# Mutating a nanobody against a DUF3876 protein

The target was a DUF3876 domain-containing protein from Alistipes.

Target sequence: MCRRNNEYPIPASHLYFRMSEIAGRWCSREGSPEVRIYHNEARRAGGYHVAFAYDAKTVLRRPLRQMWGLCYFDLWGRIGLSYDHERDVLTLAGYGDYYRAEE

Starting nanobody, numbered sequentially along the chain: EVQLVESGGGLVQPGGSLRLSCAASGFTFSDYNLGWFRQAPGQEREFVALIYAGDDSTDYEDSAKGRFTISRDNAKNTVYLQMNSLKPEDTGVYFCAAKHKDKPPLPENIYWGQGTQVTVSS

Co-folded model of the target and the binder:
Amino acid sequence: MCRRNNEYPIPASHLYFRMSEIAGRWCSREGSPEVRIYHNEARRAGGYHVAFAYDAKTVLRRPLRQMWGLCYFDLWGRIGLSYDHERDVLTLAGYGDYYRAEE
Amino acid sequence: EVQLVESGGGLVQPGGSLRLSCAASGFTFSDYNLGWFRQAPGQEREFVALIYAGDDSTDYEDSAKGRFTISRDNAKNTVYLQMNSLKPEDTGVYFCAAKHKDKPPLPENIYWGQGTQVTVSS
């Protein structure tokens, strides 16, 4: 079994969430880059964005989009998001599960 | 061994055009998504454009849309960035990047070229 076990079906309930519910900093247990989800207040370029922090000087930013109830962003392919509200776990397709950064 | 070699950078006046090329070797070119990123001194490396394996669909950063065109030539193992209507804020080092279509975009799965300098100045 390869380590991409997150290819199993995602519960449909995990596709229903507001982007505001997933705002904040998220850390991977599998070594994926740290993710921050934030609201950009800029006018027409505004809205929620994802920031991948590869290192201190390499941060890749893309807007979050929603179509037909699917939340995703495009970077090297379409990356779907799902959110387990009960466990507060964010899952990015291809990157795995993320847990909120505790301060 | 994977290599990505950028060329075509240079000094150009505002409003001018440049065509960047990135010659690739060491992998099955047609199976890779290819992209261009740029970095100005003291700033983060920013996404510019991507072209996807298979259907050659494209994605652009908002500031590049309408001015830049990414394309690929699988027979020559080369990805291009045609840059038109250049502005001083386009100045920076432009990097070619490649990721296999079936790999997650983790740092270890992304190959980077050495970069080519683009300077837009009167």

All structures and binding outcomes here were computed, not measured.

1. Given H100->D in CDR3, the model expected essentially unaltered binding. Neither the starting design nor this one could be placed reliably on the target, so no contacts could explain the indifference to an added negative charge. The starting design remained the parent.

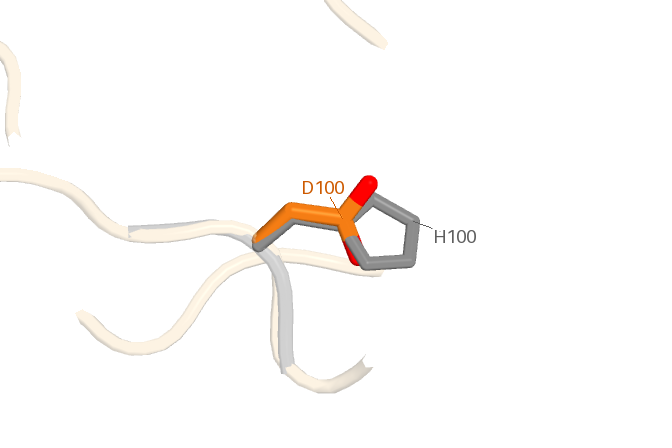
H100->D, with the old binder laid onto the new pose, the old side chain gray and the new one orange; target residues, blue in close-ups, are too distant to be drawn here. Here and below, any dashes link polar atoms that lie close in one sampled model; the text goes by what most predictions agree on, which may be fewer bonds.

2. The predicted outcome of L34->Y + A97->R was a less stable complex. Both mutations added bulk, in CDR1 and CDR3 respectively, and arginine also added charge. With no trustworthy pose before or after, the loss could not be traced to either, and both were dropped.

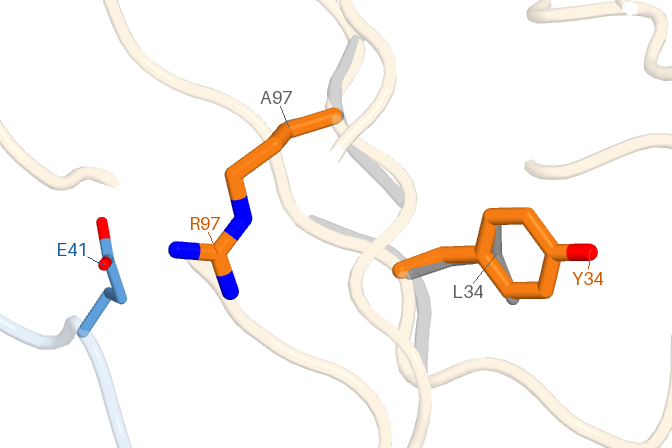
L34->Y + A97->R with target E41, the old binder laid onto the new pose.

3. With Y52->W + P107->V applied, predicted binding was reduced. The first enlarged an aromatic side chain in CDR2, and the second removed a proline's backbone constraint from CDR3. The binding mode stayed uncertain and offered no explanation, and the parent was retained.

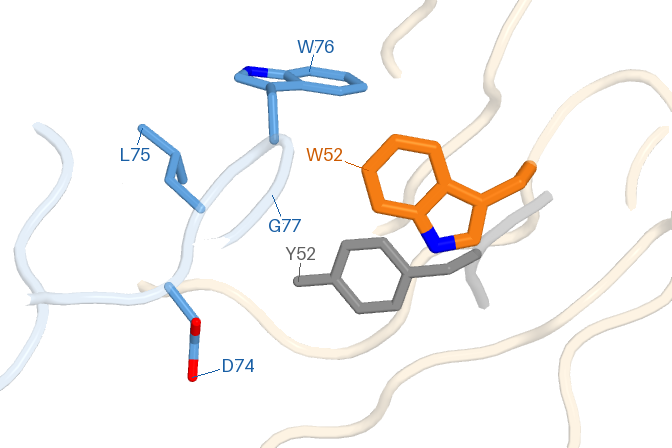
Y52->W with target D74, L75, W76 and G77.

4. Against the parent, A97->F gave weaker modelled binding. A methyl group at the base of CDR3 became a bulky aromatic side chain. Both designs that enlarged this residue had lost ground, which suggested limited room, though neither gave a dependable pose. Alanine stayed.

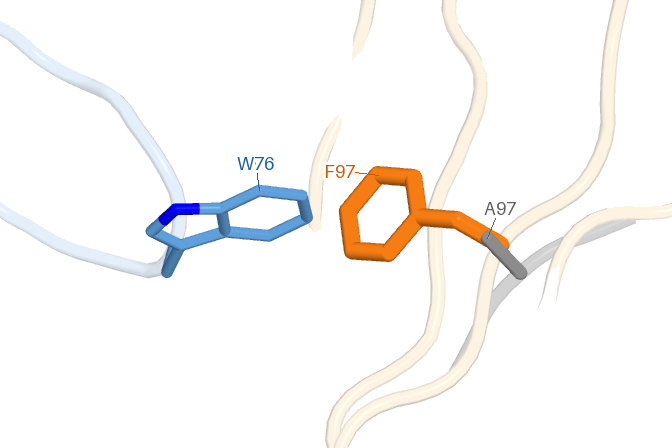
A97->F with target W76.

5. Given N33->I in CDR1, binding was expected to improve. Where the parent had lacked a well-defined pose, this design had one, with I33 resting against target W76. Exchanging a polar amide for a branched hydrocarbon probably gave the target's indole ring a more suitable neighbour. This design became the parent.

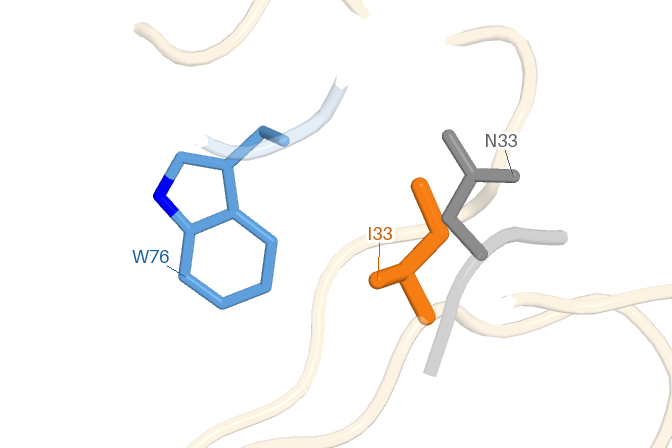
N33->I with target W76.

6. L50->K in CDR2 was predicted to destabilize the complex greatly. L50 had touched target L75 and W76, whereas the lysine design could not be placed with confidence. Burying a charge against those hydrophobic residues would likely be costly, because it must shed its water. Leucine was kept.

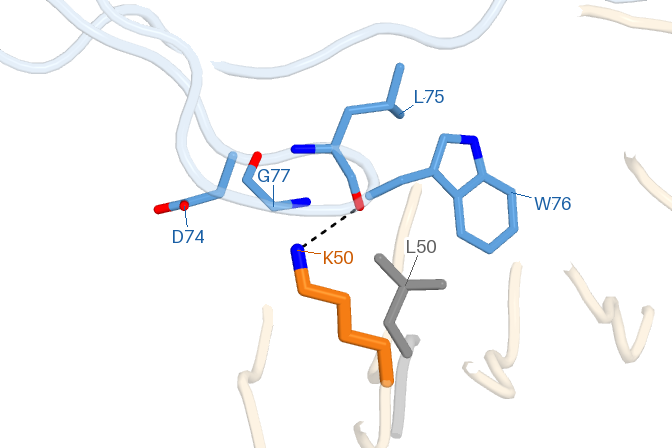
L50->K with target D74, L75, W76 and G77.

7. With Y52->V + I110->F applied, computed binding fell sharply. Y52 had lain against target W76 and G77 and hydrogen-bonded to the G77 backbone, while I110 in CDR3 had contacted target Y54 and W76. No reliable pose survived. Valine's side chain could not make that bond, and phenylalanine may have been too large, but their effects were not separated. Neither was kept.

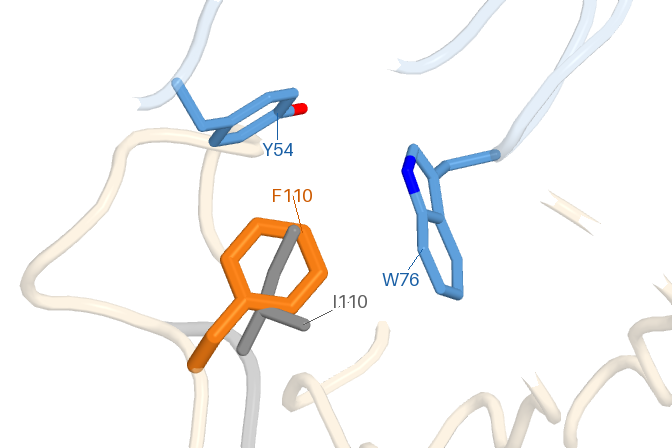
I110->F with target Y54 and W76.

8. Compared with the parent, K99->F in CDR3 was predicted to bind far more weakly. K99 had leaned on target W76, and phenylalanine left the pose unresolved. A flexible lysine can lie along an indole and offer it a positive charge, which a rigid, neutral ring probably could not imitate. Lysine stayed.

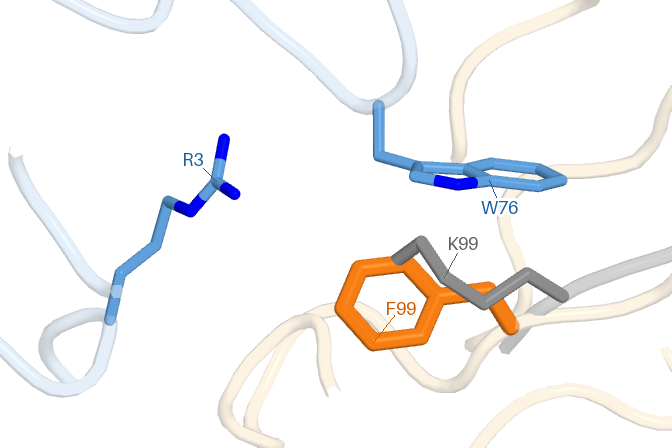
K99->F with target R3 and W76.

9. Given I110->V, the model expected about the same binding. The shorter side chain still reached target W76 but lost target Y54, while binder L106 gained a contact with target Y95. The two changes may have offset each other. The parent kept I110.

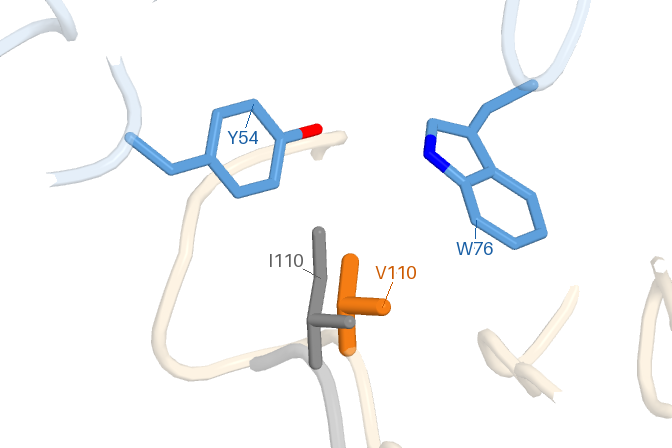
I110->V with target Y54 and W76.

10. The computed outcome of P105->E in CDR3 was a much less stable complex. P105 had nestled against target W76 and Y95, with its backbone hydrogen-bonded to target Y54. Glutamate left no clear binding mode, perhaps because a long, charged side chain fitted poorly among these rings. It was discarded.

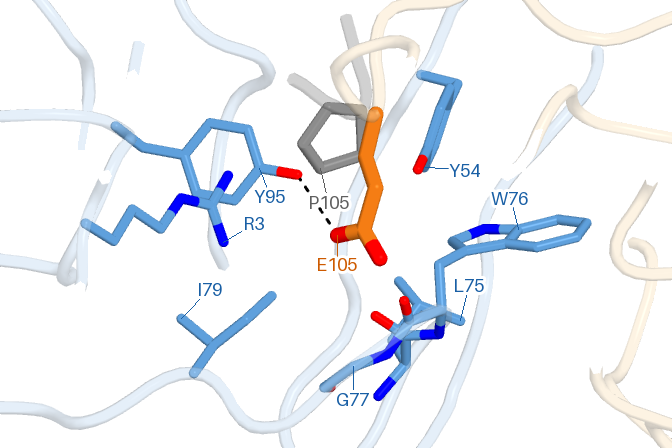
P105->E with nearby target residues, including Y54, W76 and Y95.

11. With A97->W + P105->V applied, predicted binding was greatly reduced. Both original residues had touched target W76, and P105 had also engaged target Y54 and Y95. The new design had no dependable pose. Crowding was plausible, but this pair alone could not show where, and the parent stood.

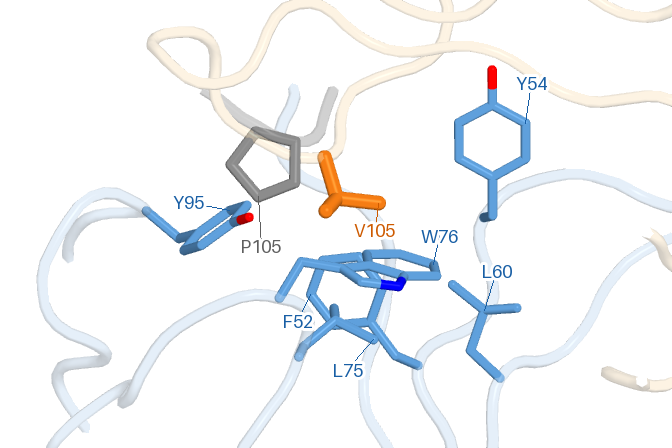
P105->V with target F52, Y54, L60, L75, W76 and Y95.

12. Relative to the parent, P105->Y gave far weaker modelled binding. Proline's contacts with target Y54, W76 and Y95 gave way to an uncertain placement. Aromatic surroundings favor another ring only if there is space for it, and here there apparently was not. Tyrosine was rejected.

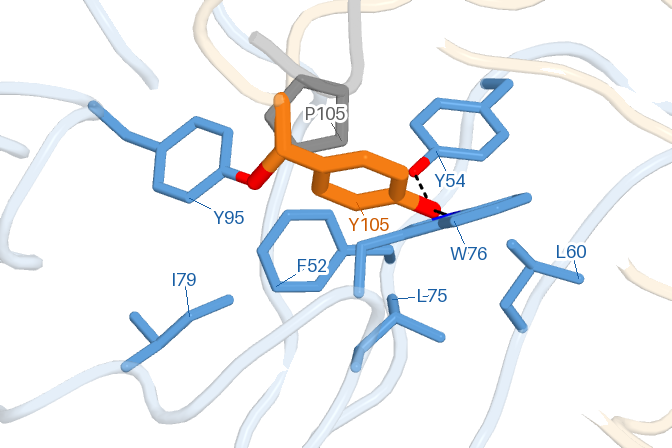
P105->Y with nearby target residues, including F52, Y54, W76 and Y95.

13. Given I33->W, the model expected diminished binding. Isoleucine had sat against target W76, and with tryptophan the pose became doubtful again. Since isoleucine outperformed both asparagine and tryptophan, the position seemed to suit a nonpolar side chain of moderate size. I33 was retained.

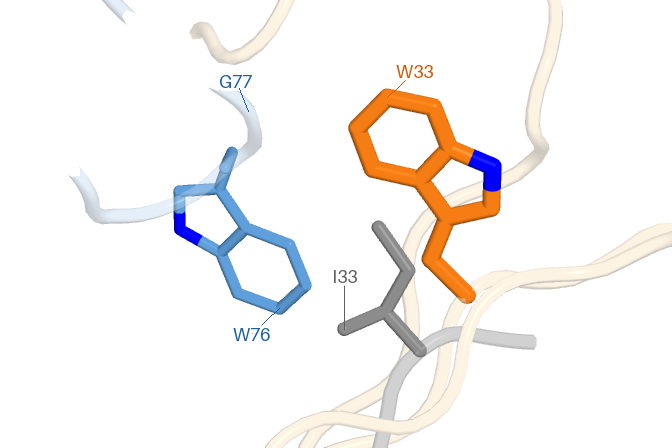
I33->W with target W76 and G77.

14. P105->D was computed to destabilize the complex severely. No credible arrangement replaced proline's packing against target W76 and Y95 or its backbone bond to target Y54. Although shorter than glutamate, aspartate probably still forced a charged group into a tight aromatic site. The parent was unchanged.

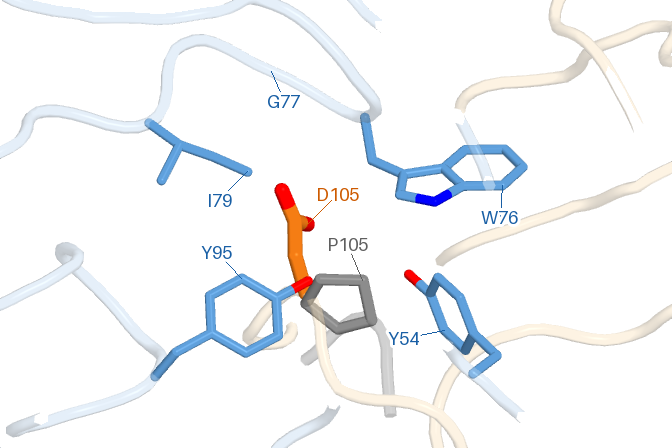
P105->D with target Y54, W76, G77, I79 and Y95.

15. With P105->V applied alone, expected binding dropped steeply, and the loop's fit against target Y54, W76 and Y95 could no longer be established. Valine was thus enough to cause a large loss without A97->W. Because it was uncharged, side-chain shape or backbone geometry seemed a likelier common problem at this position than charge. Proline stayed.

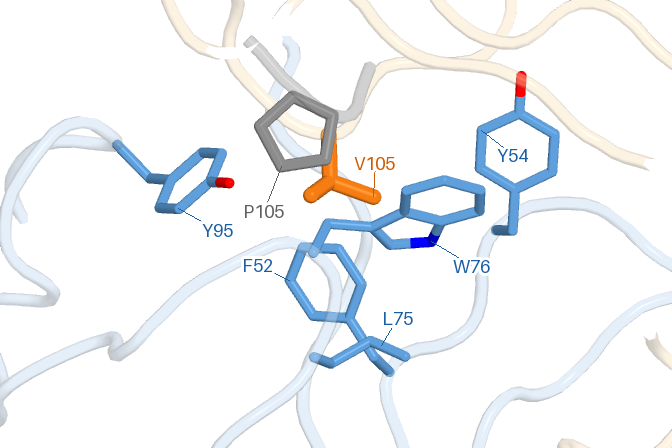
P105->V with target F52, Y54, L75, W76 and Y95.

16. Against the parent, L50->M + P105->G gave far stronger predicted binding. M50 kept leucine's contact with target W76 but not with L75. G105 gave up proline's packing, kept the backbone hydrogen bond to target Y54 and added one to target Y95, which binder L106 now touched too. Lacking a side chain, glycine may have let the backbone settle where larger replacements could not, while flexible methionine may have adapted around the indole. Neither mutation was tested alone, so neither could take the credit. Both entered the new parent.

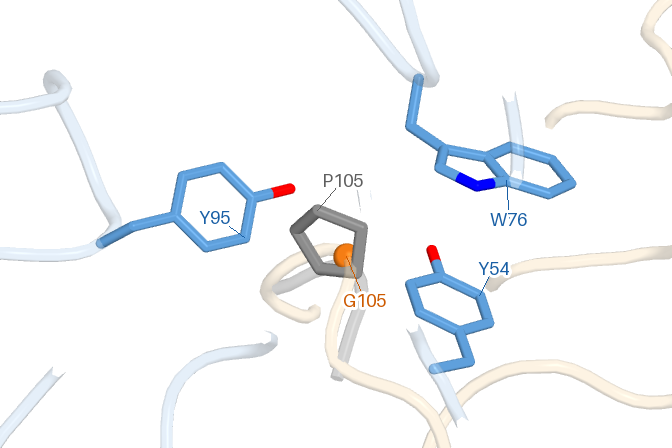
P105->G with target Y54, W76 and Y95.

17. Given P107->Q + I110->E, the model expected greatly diminished binding. P107 had contacted target P33 and Y54, and I110 had met target Y54 and W76. With a polar and a charged residue in their places, the pose became unreliable. Lost hydrophobic packing was a likely cause, at either position or both, and the pair was dropped.

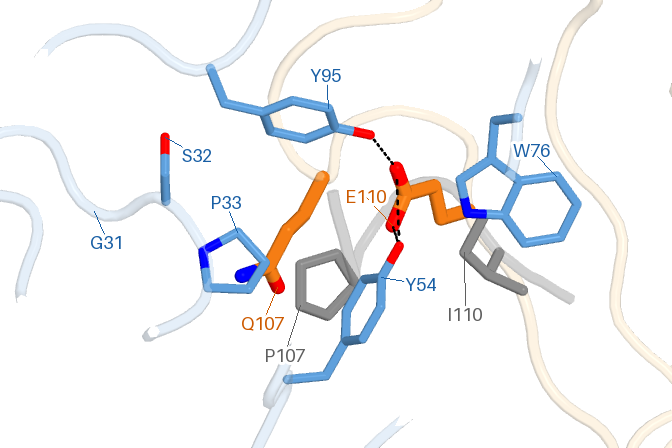
P107->Q + I110->E with target G31, S32, P33, Y54, W76 and Y95.

18. The predicted outcome of K99->H was a far less stable complex. Lysine had lain against target W76, but histidine yielded no convincing pose. Like phenylalanine, it put a largely neutral ring in place of a long, positive chain, suggesting that reach, flexibility or charge mattered. K99 was kept.

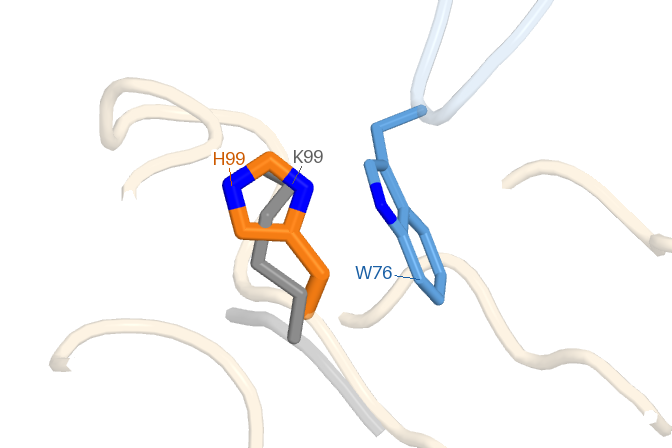
K99->H with target W76.

19. With P107->W applied, modelled binding was enhanced. Tryptophan preserved the contact with target Y54 and exchanged target P33 for T58. Binder framework residue R45 also gained a contact with target T58 and a backbone-to-backbone hydrogen bond with target K57. The broad ring may have helped seat the framework against this stretch of the target. The mutation was carried forward.

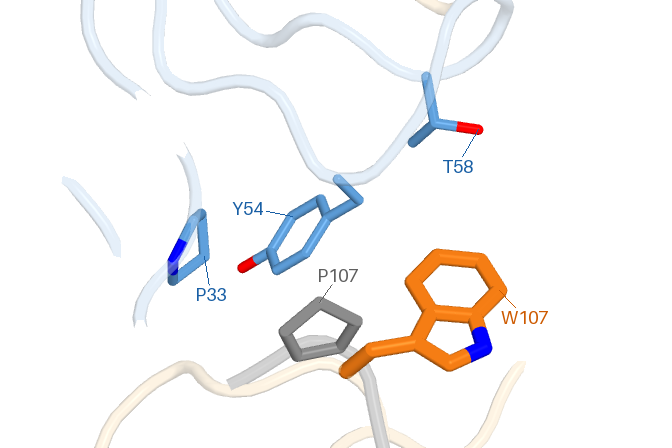
P107->W with target P33, Y54 and T58.

The best design overall carried N33->I + L50->M + P105->G + P107->W. It was predicted to bind far better than the starting nanobody, through a confidently modelled interface.

Final sequence: EVQLVESGGGLVQPGGSLRLSCAASGFTFSDYILGWFRQAPGQEREFVAMIYAGDDSTDYEDSAKGRFTISRDNAKNTVYLQMNSLKPEDTGVYFCAAKHKDKPGLWENIYWGQGTQVTVSS

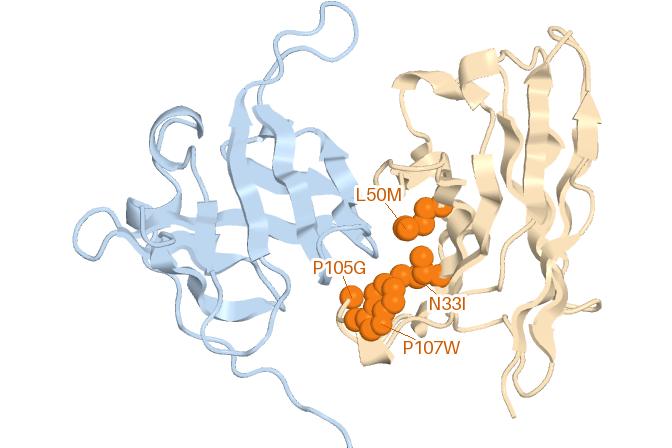
The whole final complex, with the target pale blue, the binder pale orange and the side chains that differ from the start as orange spheres.

The predictions favored a binder that surrounded target W76, here with I33, F37, M50, Y52, A97, K99 and I110. The preferred side chains were medium-sized and nonpolar at 33, 50 and 110, small at 97, and lysine at 99, while tyrosine at 52 supplied a hydrogen bond to the target backbone.

Beside target Y54 and Y95, they favored a CDR3 with glycine at 105 (tested only alongside M50) making backbone hydrogen bonds, followed by hydrophobic L106 and a large aromatic at 107. The framework contributed as well, although it was never mutated: binder R45 bonded to the target backbone, F47 rested on target R62, and E44 formed a salt bridge with target R61. In CDR2, D59 formed another with target R62.

The predictions argued against lysine at binder position 50, bulk at 97, tryptophan at 33, rings at 99, and acidic, branched or aromatic side chains at 105. They also disfavored making 107 and 110 polar together, or shrinking 52 while enlarging 110. Added aromatic bulk paid off only at 107, outside the group of residues enclosing target W76.